The target was a bacterial DUF4288 domain-containing protein.

Target sequence: MNSYSVRCIFEVPKEHSNKSAFLYEERITIWRAKDIDEAIDKAAEEAEIYADSNSLSYTGLAQAYWMFTKTDLDGVEVFSLMRESGLKTDDYLDAFFSTGNERQKGMDLPEPL

Starting nanobody, numbered sequentially along the chain: QVQLVESGGGLVQAGGSLRLSCAASGRIDGVLLTGWFRQAPGKERESVAAIIDSDGSTHYADSVKGRFTISRDNSKNTVYLQMNSLKPEDTAVYYCAAYVLLDDPSGTLFDYWGQGTQVTVSS

The two are predicted to dock like this:
């Protein structure tokens, strides 16, 4: 078992946002998983529950990072930041999160050939 | 280069107490959590306790619940581990670590680690 952090992006539905700006949440959670794919699956499932409970829309973006530090944290939020933007979802994700539906590798690991 | 420095380790009899401190050598922005970890000879490093920066919530390994308390003094930028009712099984090198979201375009996540402090609990 390893530790992973997963970034998920959410949007506030249009009926709750200003017409001149869109509102997004960047949220990072920590998970125990055997590999990066399991971490993403766990985080994405929790993201849907979180979005439903908080009247948000999950964008589908999940970026997982392998942690060198093995923690006992499983399903724990460690970061949440609300941002306003003039960009619609796809443009917002492209501008600030370089991978839309891609998983991220650990900082020190190159991609396999 | 920022470093984390542990202090407060030493030799103590079973049932005794120690307080570990973790101080940064410089300013660290973007801390998401700070944790204490330990490694006994021949064992893997294990988490002991963590404190979440945003809400101050705390998390503990089952083996230390009720005996250890993690806390933070924001005025001193220092995280503590109060260890009570110490047992020989608590003998290990104790490390503090901080998990940080760096302020760069990619939003890089990074670990800072201390050098460790020895805790020895005699029977």
């Amino acid at each position: 078992m390893n530790s992973y952090s997963v970034r998920c992006i959410f949007e506030v539905p249009k009926e709750h946002s200003n017409k001149s700006a869109f509102l997004y949440e960047e949220r990072i959670t920590i998970w125990r998983a055997k590999d990066i794919d399991e971490a993403i699956d766990k985080a994405a499932e929790e993201a849907e529950i979180y979005a439903d409970s908080n009247s948000l829309s999950y964008t589908g973006l999940a970026q997982a990072y392998w942690m060198f530090t093995k923690t006992d944290l499983d399903g724990v939020e460690v970061f949440s930041l609300m941002r306003e933007s003039g960009l619609k979802t796809d443009d917002y994700l492209d501008a600030f999160f370089s991978t839309g539906n891609e998983r991220q590798k650990g900082m020190d690991l190159p991609e396999p050939l | 280069q920022v470093q984390l420095v542990e202090s407060g380790g030493g030799l103590v009899q079973a049932g005794g107490s120690l307080r570990l401190s973790c101080a940064a050598s410089g300013r660290i922005d973007g801390v998401l959590l700070t944790g204490w970890f330990r490694q006994a000879p021949g064992k893997e490093r294990e988490s002991v306790a963590a404190i979440i920066d945003s809400d101050g919530s705390t998390h503990y390994a089952d083996s230390v619940k009720g005996r250890f308390t993690i806390s933070r003094d924001n005025s001193k930028n220092t995280v503590y581990l109060q260890m009570n009712s110490l047992k020989p099984e608590d003998t290990a090198v104790y490390y503090c670590a901080a998990y940080v979201l760096l302020d760069d375009p990619s939003g890089t996540l990074f670990d800072y680690w201390g050098q460790g402090t020895q805790v020895t609990v005699s029977s």

All structures and binding outcomes here were predictions, with no measured affinities behind them.

The first candidate carried I52Q in CDR2, where the binder's isoleucine lay against the target's Val78. It was a far poorer predicted binder, and the starting sequence remained the working design. No reliable pose emerged, so the new contacts were unknown. A polar amide was probably a poor substitute for a hydrocarbon side chain beside a valine.

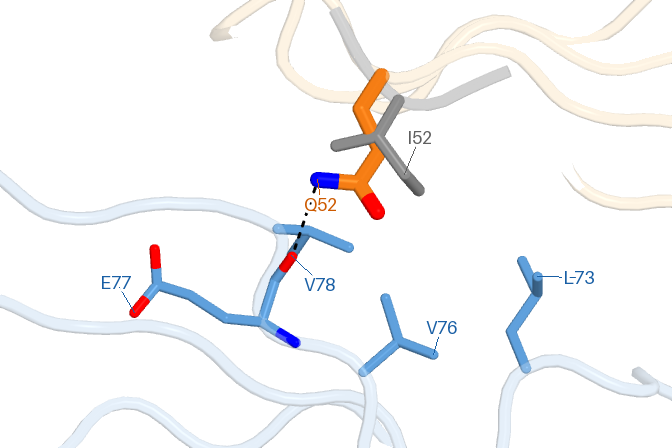
I52Q near the target's Leu73, Val76, Glu77 and Val78, with the old side chain gray, the new one orange and target residues blue. Each close-up shows one of several predicted models, with close polar atoms joined by dashes; the description keeps to bonds found in a majority of the models.

F110N replaced a CDR3 phenylalanine that rested on the target's Met107. The ranking hardly moved, and the swap was not kept. The asparagine found no lasting partner, which suggested that the methionine contact had contributed little.

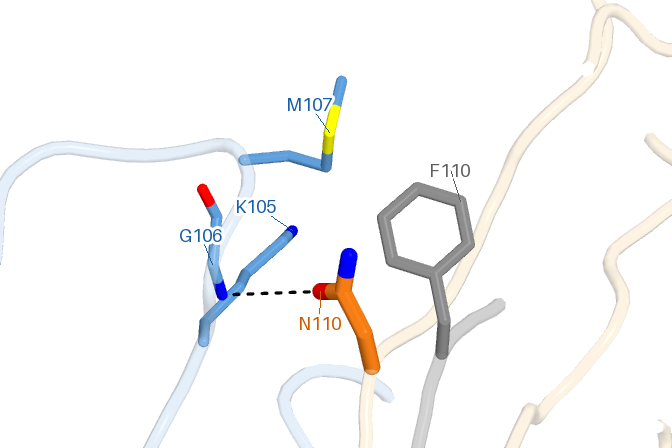
F110N with the target's Lys105, Gly106 and Met107.

S54I changed a CDR2 serine that only grazed the target's Val78. This swap was predicted to boost binding and entered the working design. The isoleucine packed against Glu77, Val78 and Phe79 along a target strand, probably covering surface that serine was too small to reach.

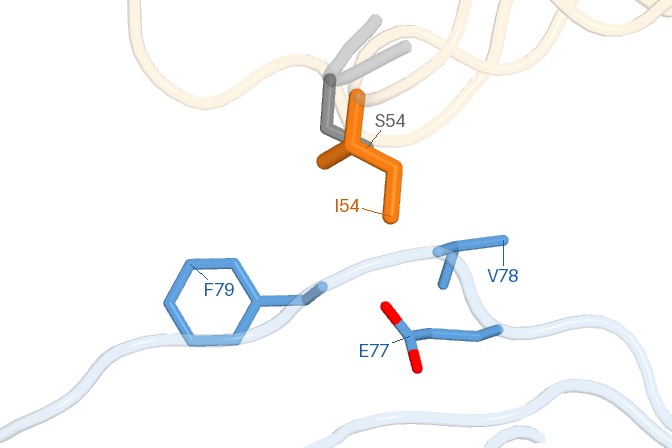
S54I beside the target's Glu77, Val78 and Phe79.

In CDR1, L33W altered a leucine in light contact with the target's Ile30, Leu73 and Val78. The candidate ranked far lower and was dropped. It could not be placed on the target with confidence. A leucine that brushed residues on several sides may have occupied a space too confined for an indole ring.

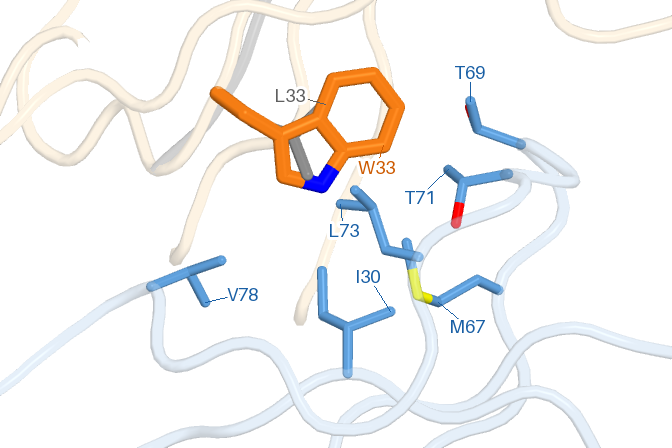
L33W overlaid on the working design's pose, with the target's Ile30, Met67, Thr69, Thr71, Leu73 and Val78.

A97G removed the methyl group from an alanine at the base of CDR3 that had no consistent contact with the target. The swap was predicted to be tolerated, though without a gain, and alanine stayed. Glycine made no steady contact either, so the interface apparently had little to lose here.

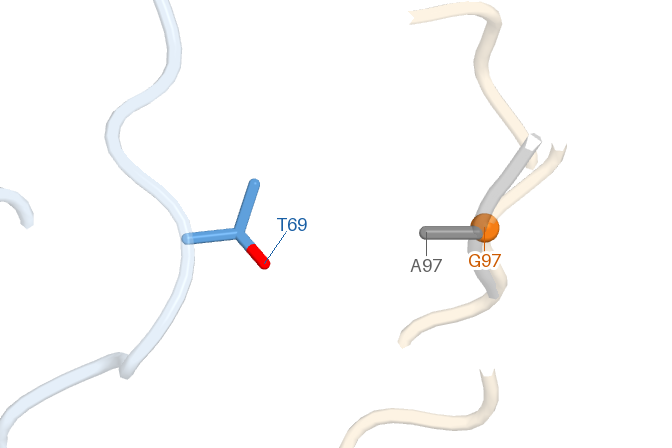
A97G with the target's Thr69.

Next came I54Q, at the CDR2 isoleucine lying along the target's Glu77, Val78 and Phe79. This candidate was expected to be a stronger binder and became the working design. Glutamine kept the packing on Phe79 and added a hydrogen bond to the backbone of the target's Ser80, although the binder's Ile52 lost a contact with the target's Val76. The likely advantage was a side chain long enough to lie against the ring and polar enough at its tip to pair with the strand.

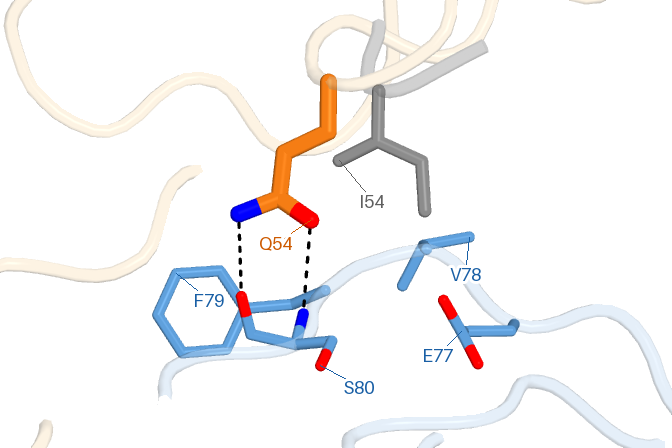
I54Q beside the target's Glu77, Val78, Phe79 and Ser80.

L101S shortened a CDR3 leucine that sat against the target's Phe79. It was predicted to diminish binding, so leucine was retained. Serine only brushed the target's Arg7, while the binder's Leu32 picked up the target's Ile28. That new contact apparently did not make up for the lost nonpolar cover over Phe79.

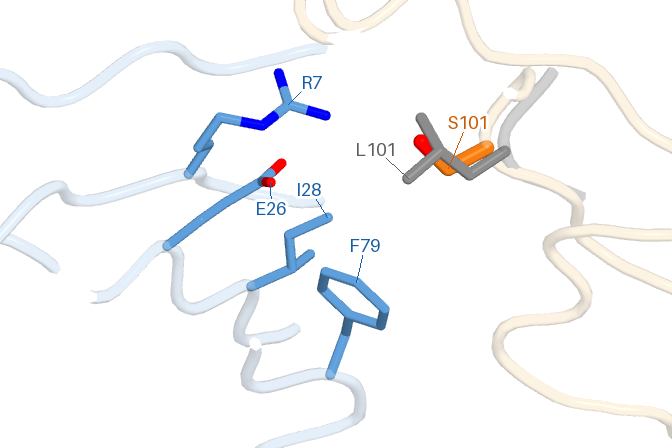
L101S with the target's Arg7, Glu26, Ile28 and Phe79.

L33K put lysine in place of the CDR1 leucine that skimmed the target's Ile30, Leu73 and Val78. A much weaker binder was expected, and the working design stood. The modelling gave no dependable pose. Burying a charge among these nonpolar side chains would probably have been costly, since none could replace the water it gave up.

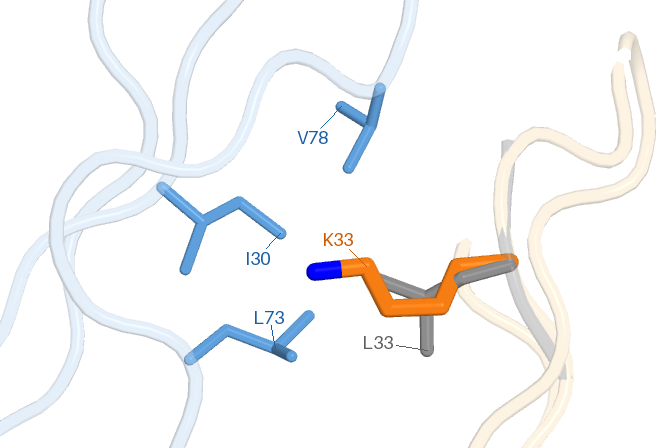
L33K overlaid on the working design's pose, with the target's Ile30, Leu73 and Val78.

One residue earlier, L32F changed a CDR1 leucine packed against the target's Val78 and Phe79. The swap was predicted to be severely damaging and was discarded. Phenylalanine touched the same residues, and contacts even appeared elsewhere: the binder's Leu33 reached the target's Leu73, and its Ser47 and Ser106 formed hydrogen bonds with the target's Asp72 and Arg7, respectively. These contacts did not explain the loss, though the rigid ring may have fitted poorly.

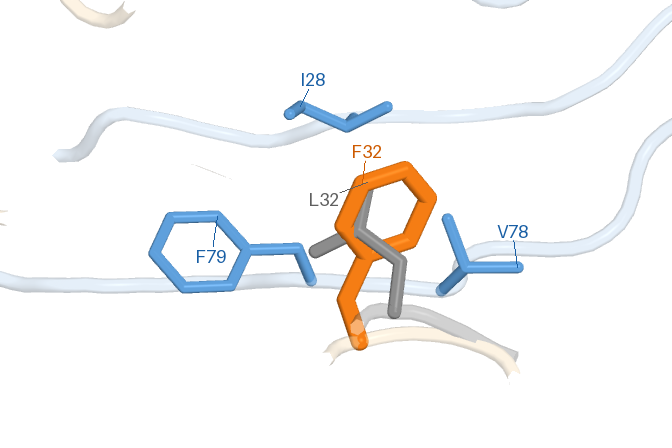
L32F with the target's Ile28, Val78 and Phe79.

The next candidate combined I28T+Q54S+Y99L+L109I. The binder's Ile28, in CDR1, had no regular partner, while its Gln54 engaged the target's Phe79 and Ser80. In CDR3, Tyr99 hydrogen-bonded to the target's Ser5 and packed on both Ser5 and Met67, and Leu109 lay against the target's Tyr65.

The combination ranked far lower, and none of it was kept. The binder's Thr28 still had no partner, and its Ser54 merely grazed the target's Val78. Leu99 met the target's Ile30 and Met67, and Ile109 shifted to the target's Ile28. Losing the hydrogen bonds at positions 54 and 99, or the aromatic ring at 99, might have mattered, but this candidate could not separate the effects.

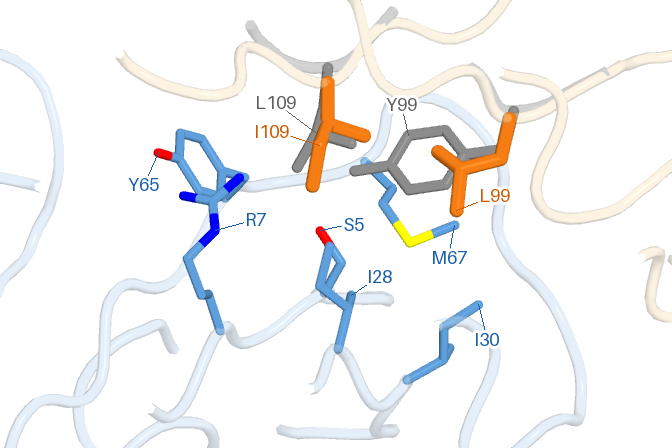
Y99L and L109I with the target's Ser5, Arg7, Ile28, Ile30, Tyr65 and Met67.

Y99F removed only the hydroxyl from the CDR3 tyrosine, which hydrogen-bonded to the target's Ser5 and packed on Ser5 and Met67. The result was a better predicted binder, adopted as the working design. Phenylalanine lay against the target's Met67 and Thr69, and the binder's Ile52 regained the target's Val76. The hydrogen bond was evidently dispensable. A partly buried hydroxyl can cost as much in lost hydration as it earns by bonding, and the plain ring may have settled more comfortably.

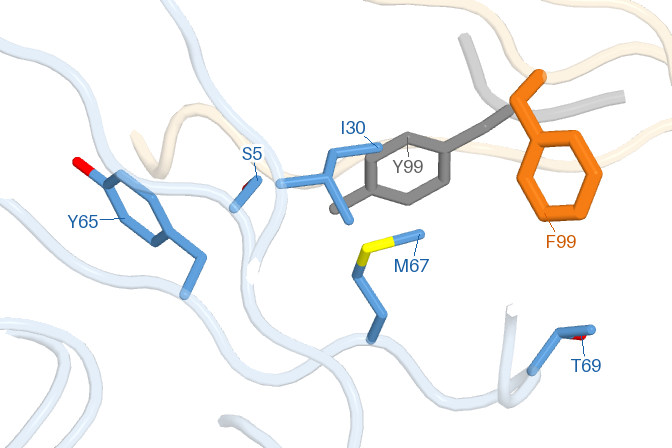
Y99F with the target's Ser5, Ile30, Tyr65, Met67 and Thr69.

L33D introduced aspartate at the CDR1 leucine that lightly touched the target's Ile30, Leu73 and Val78. Predicted binding fell sharply, and leucine stayed. Once again the pose was uncertain. With a bulky ring and both signs of charge all ranking far lower, the site seemed to need an uncharged side chain of moderate size.

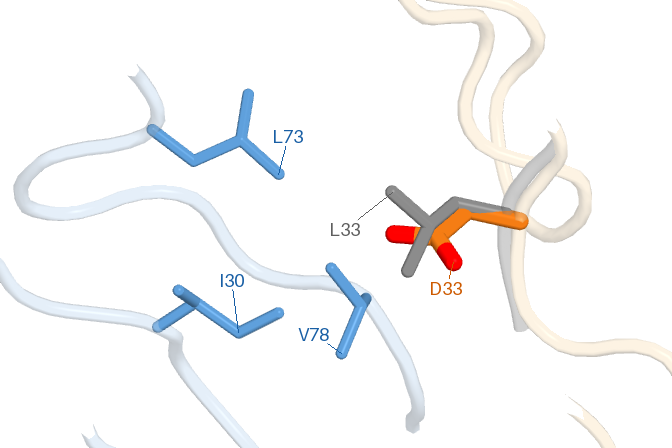
L33D overlaid on the working design's pose, with the target's Ile30, Leu73 and Val78.

Q54S+L101I+S106Y+L109I changed CDR2 and CDR3 together. Beforehand, the binder's Gln54 engaged the target's Phe79 and Ser80, and Leu101 packed on the target's Ile28 and Phe79. The backbone of the binder's Ser106 hydrogen-bonded to the target's Tyr65, and Leu109 now rested on the target's Met67.

This candidate was expected to be a weaker binder and was set aside. Ile101 preserved the leucine's contacts, Tyr106 moved to the target's Thr99, and Ile109 packed on the target's Tyr65 and hydrogen-bonded to it through the backbone. Ser54 was left with a glancing contact on the target's Val78, a plausible contributor to the decline, though not one isolated here.

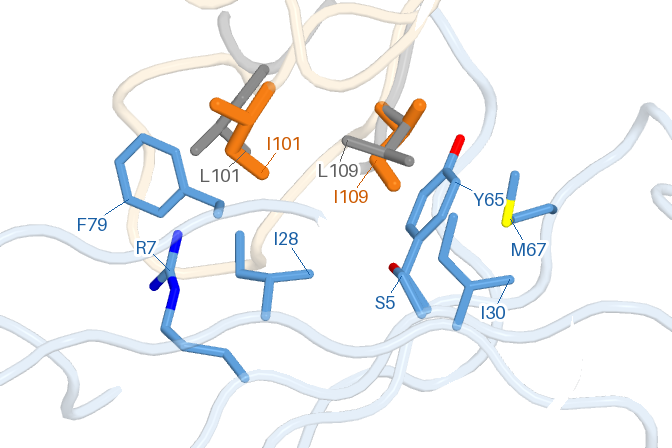
L109I and L101I with the target's Ser5, Arg7, Ile28, Ile30, Tyr65, Met67 and Phe79.

Q54S then appeared alone, replacing the glutamine that packed on the target's Phe79 and bonded to the backbone of Ser80. It ranked lower, and glutamine remained in the working design. Serine again scarcely reached the target's Val78. Since both isoleucine and glutamine had outranked it, reach to Phe79 seemed to matter. This swap could therefore account for some of the decline in the combinations that contained it.

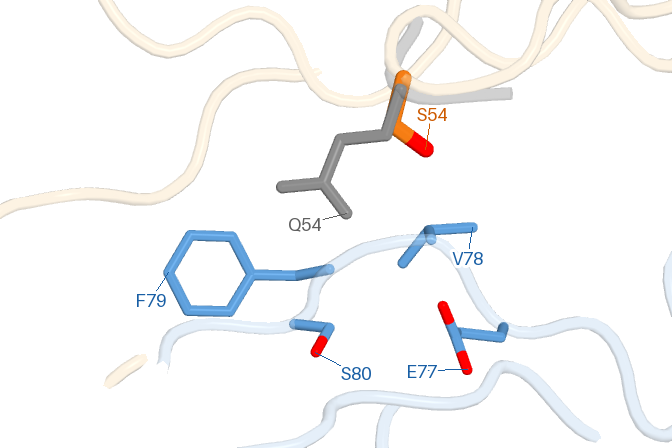
Q54S beside the target's Glu77, Val78, Phe79 and Ser80.

L32I exchanged the CDR1 leucine on the target's Val78 and Phe79 for its isomer. Predicted binding was essentially unchanged, and the swap was not carried forward. Isoleucine held both contacts, and the binder's framework Ser47 gained a hydrogen bond to the backbone of the target's Asp72. Unlike an aromatic ring, a different branching pattern seemed easy to accommodate.

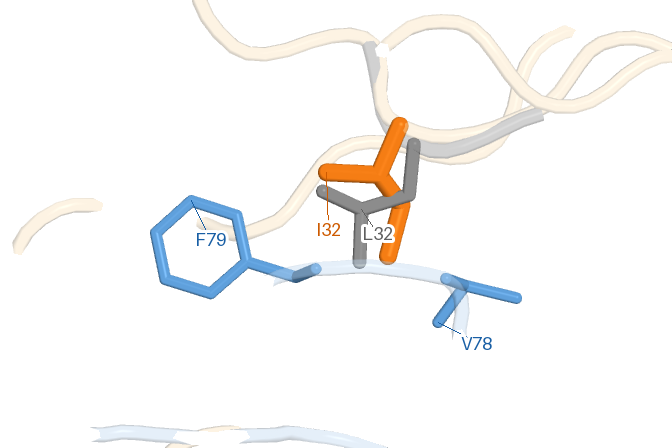
L32I against the target's Val78 and Phe79.

Another candidate carried D53H+Q54I+P105R+L109I. In CDR2, Asp53 had no persistent contact, and Gln54 engaged the target's Phe79 and Ser80. In CDR3, Pro105 brushed the target's Thr99, and Leu109 lay on the target's Met67.

Together these swaps were predicted to be advantageous, and all four entered the working design. His53 remained without a steady partner, while Ile54 packed on the target's Phe79 and Ser80. The backbone of Arg105 hydrogen-bonded to the target's Arg7, and Ile109 settled on the target's Ser5 and Ile30. Elsewhere, the binder's Leu33 gained the target's Leu73, Phe99 gained the target's Thr71, and the backbone of Gly107 bonded to the target's Ser5.

Replacing proline frees a backbone NH and loosens a loop, so CDR3 may have reseated itself along the target's strands. No single swap could be credited, however. Isoleucine at 54 had earlier ranked below glutamine, and L109I had also appeared in two lower-ranking combinations.

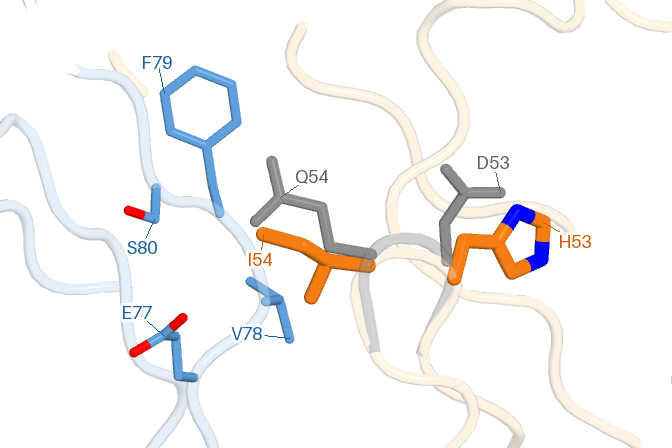
Q54I and D53H with the target's Glu77, Val78, Phe79 and Ser80.

L32V trimmed the CDR1 leucine that touched the target's Val78 and Phe79. The candidate ranked about level with the working design, which kept its leucine. Valine held Val78 but no longer reached Phe79, while the binder's Arg105 gained packing on the target's Phe96. The position apparently accepted a smaller aliphatic group, perhaps because the binder's Ile54 and Leu101 still covered Phe79.

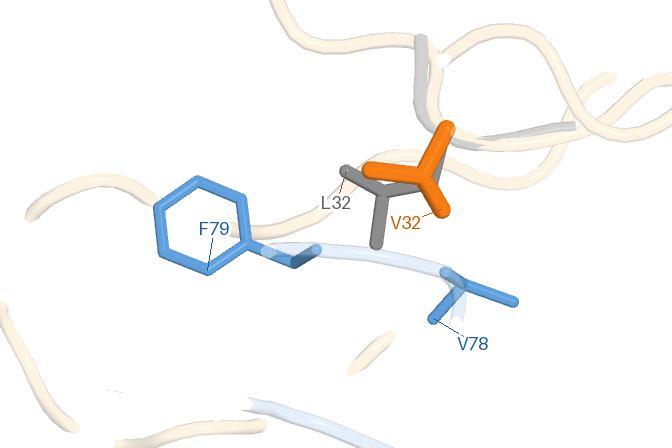
L32V with the target's Val78 and Phe79.

H59L replaced a CDR2 histidine that lay against the target's Leu73 and Val76. It gave a poorer predicted binder and was not adopted. Leucine kept Leu73 but traded Val76 for the target's Asp72. The binder's Ile54 also gained the target's Val78, while Phe110 lost a contact with the target's Phe68. The flat, polar histidine ring may have suited this border between nonpolar residues and an acidic one better than a purely hydrocarbon side chain did.

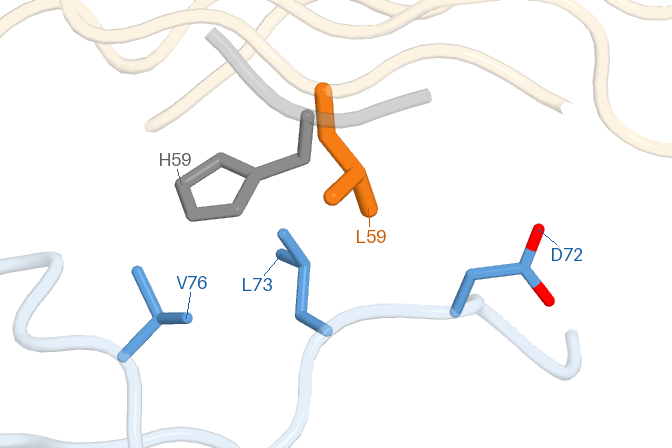
H59L with the target's Asp72, Leu73 and Val76.

The best design overall differed from the start by D53H+S54I+Y99F+P105R+L109I. It ranked far higher than the starting nanobody, and its interface was predicted with confidence.

Final sequence: QVQLVESGGGLVQAGGSLRLSCAASGRIDGVLLTGWFRQAPGKERESVAAIIHIDGSTHYADSVKGRFTISRDNSKNTVYLQMNSLKPEDTAVYYCAAFVLLDDRSGTIFDYWGQGTQVTVSS

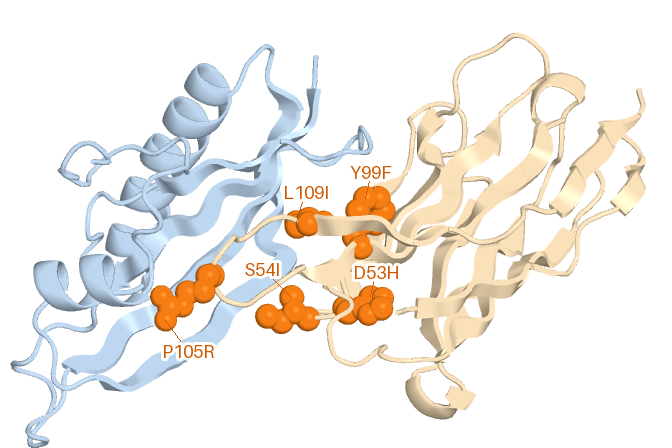
The whole final complex, with the target pale blue, the binder pale orange and the side chains that differ from the start as orange spheres.

The predictions favored a binder that covered the target's Val76, Val78 and Phe79 with well-fitted, mostly aliphatic side chains. On the binder, that meant isoleucine rather than glutamine at 52, leucine rather than serine at 101, and leucine, isoleucine or valine at 32. Position 54 needed enough length to reach the target's Phe79, which glutamine or isoleucine supplied. Leucine at 33 and histidine at 59 were the preferred partners for the target's Leu73.

On the neighboring surface, the predictions favored phenylalanine over tyrosine at binder position 99, against the target's Met67, Thr69 and Thr71. The best design also had CDR3 backbone hydrogen bonds to the target's Ser5 and Arg7, with Ile109 on the target's Ser5 and Ile30, although this arrangement arrived as a package. The binder's Phe37, Ser47, Asp111 and Trp113 met the target loop carrying Thr69 and Asp72 but were never varied, while positions 97 and 110 seemed undemanding when tested. The choices most clearly disfavored were bulky aromatic rings at 32 or 33, either charge at 33, and small or polar side chains that left the target's Val78 and Phe79 poorly covered.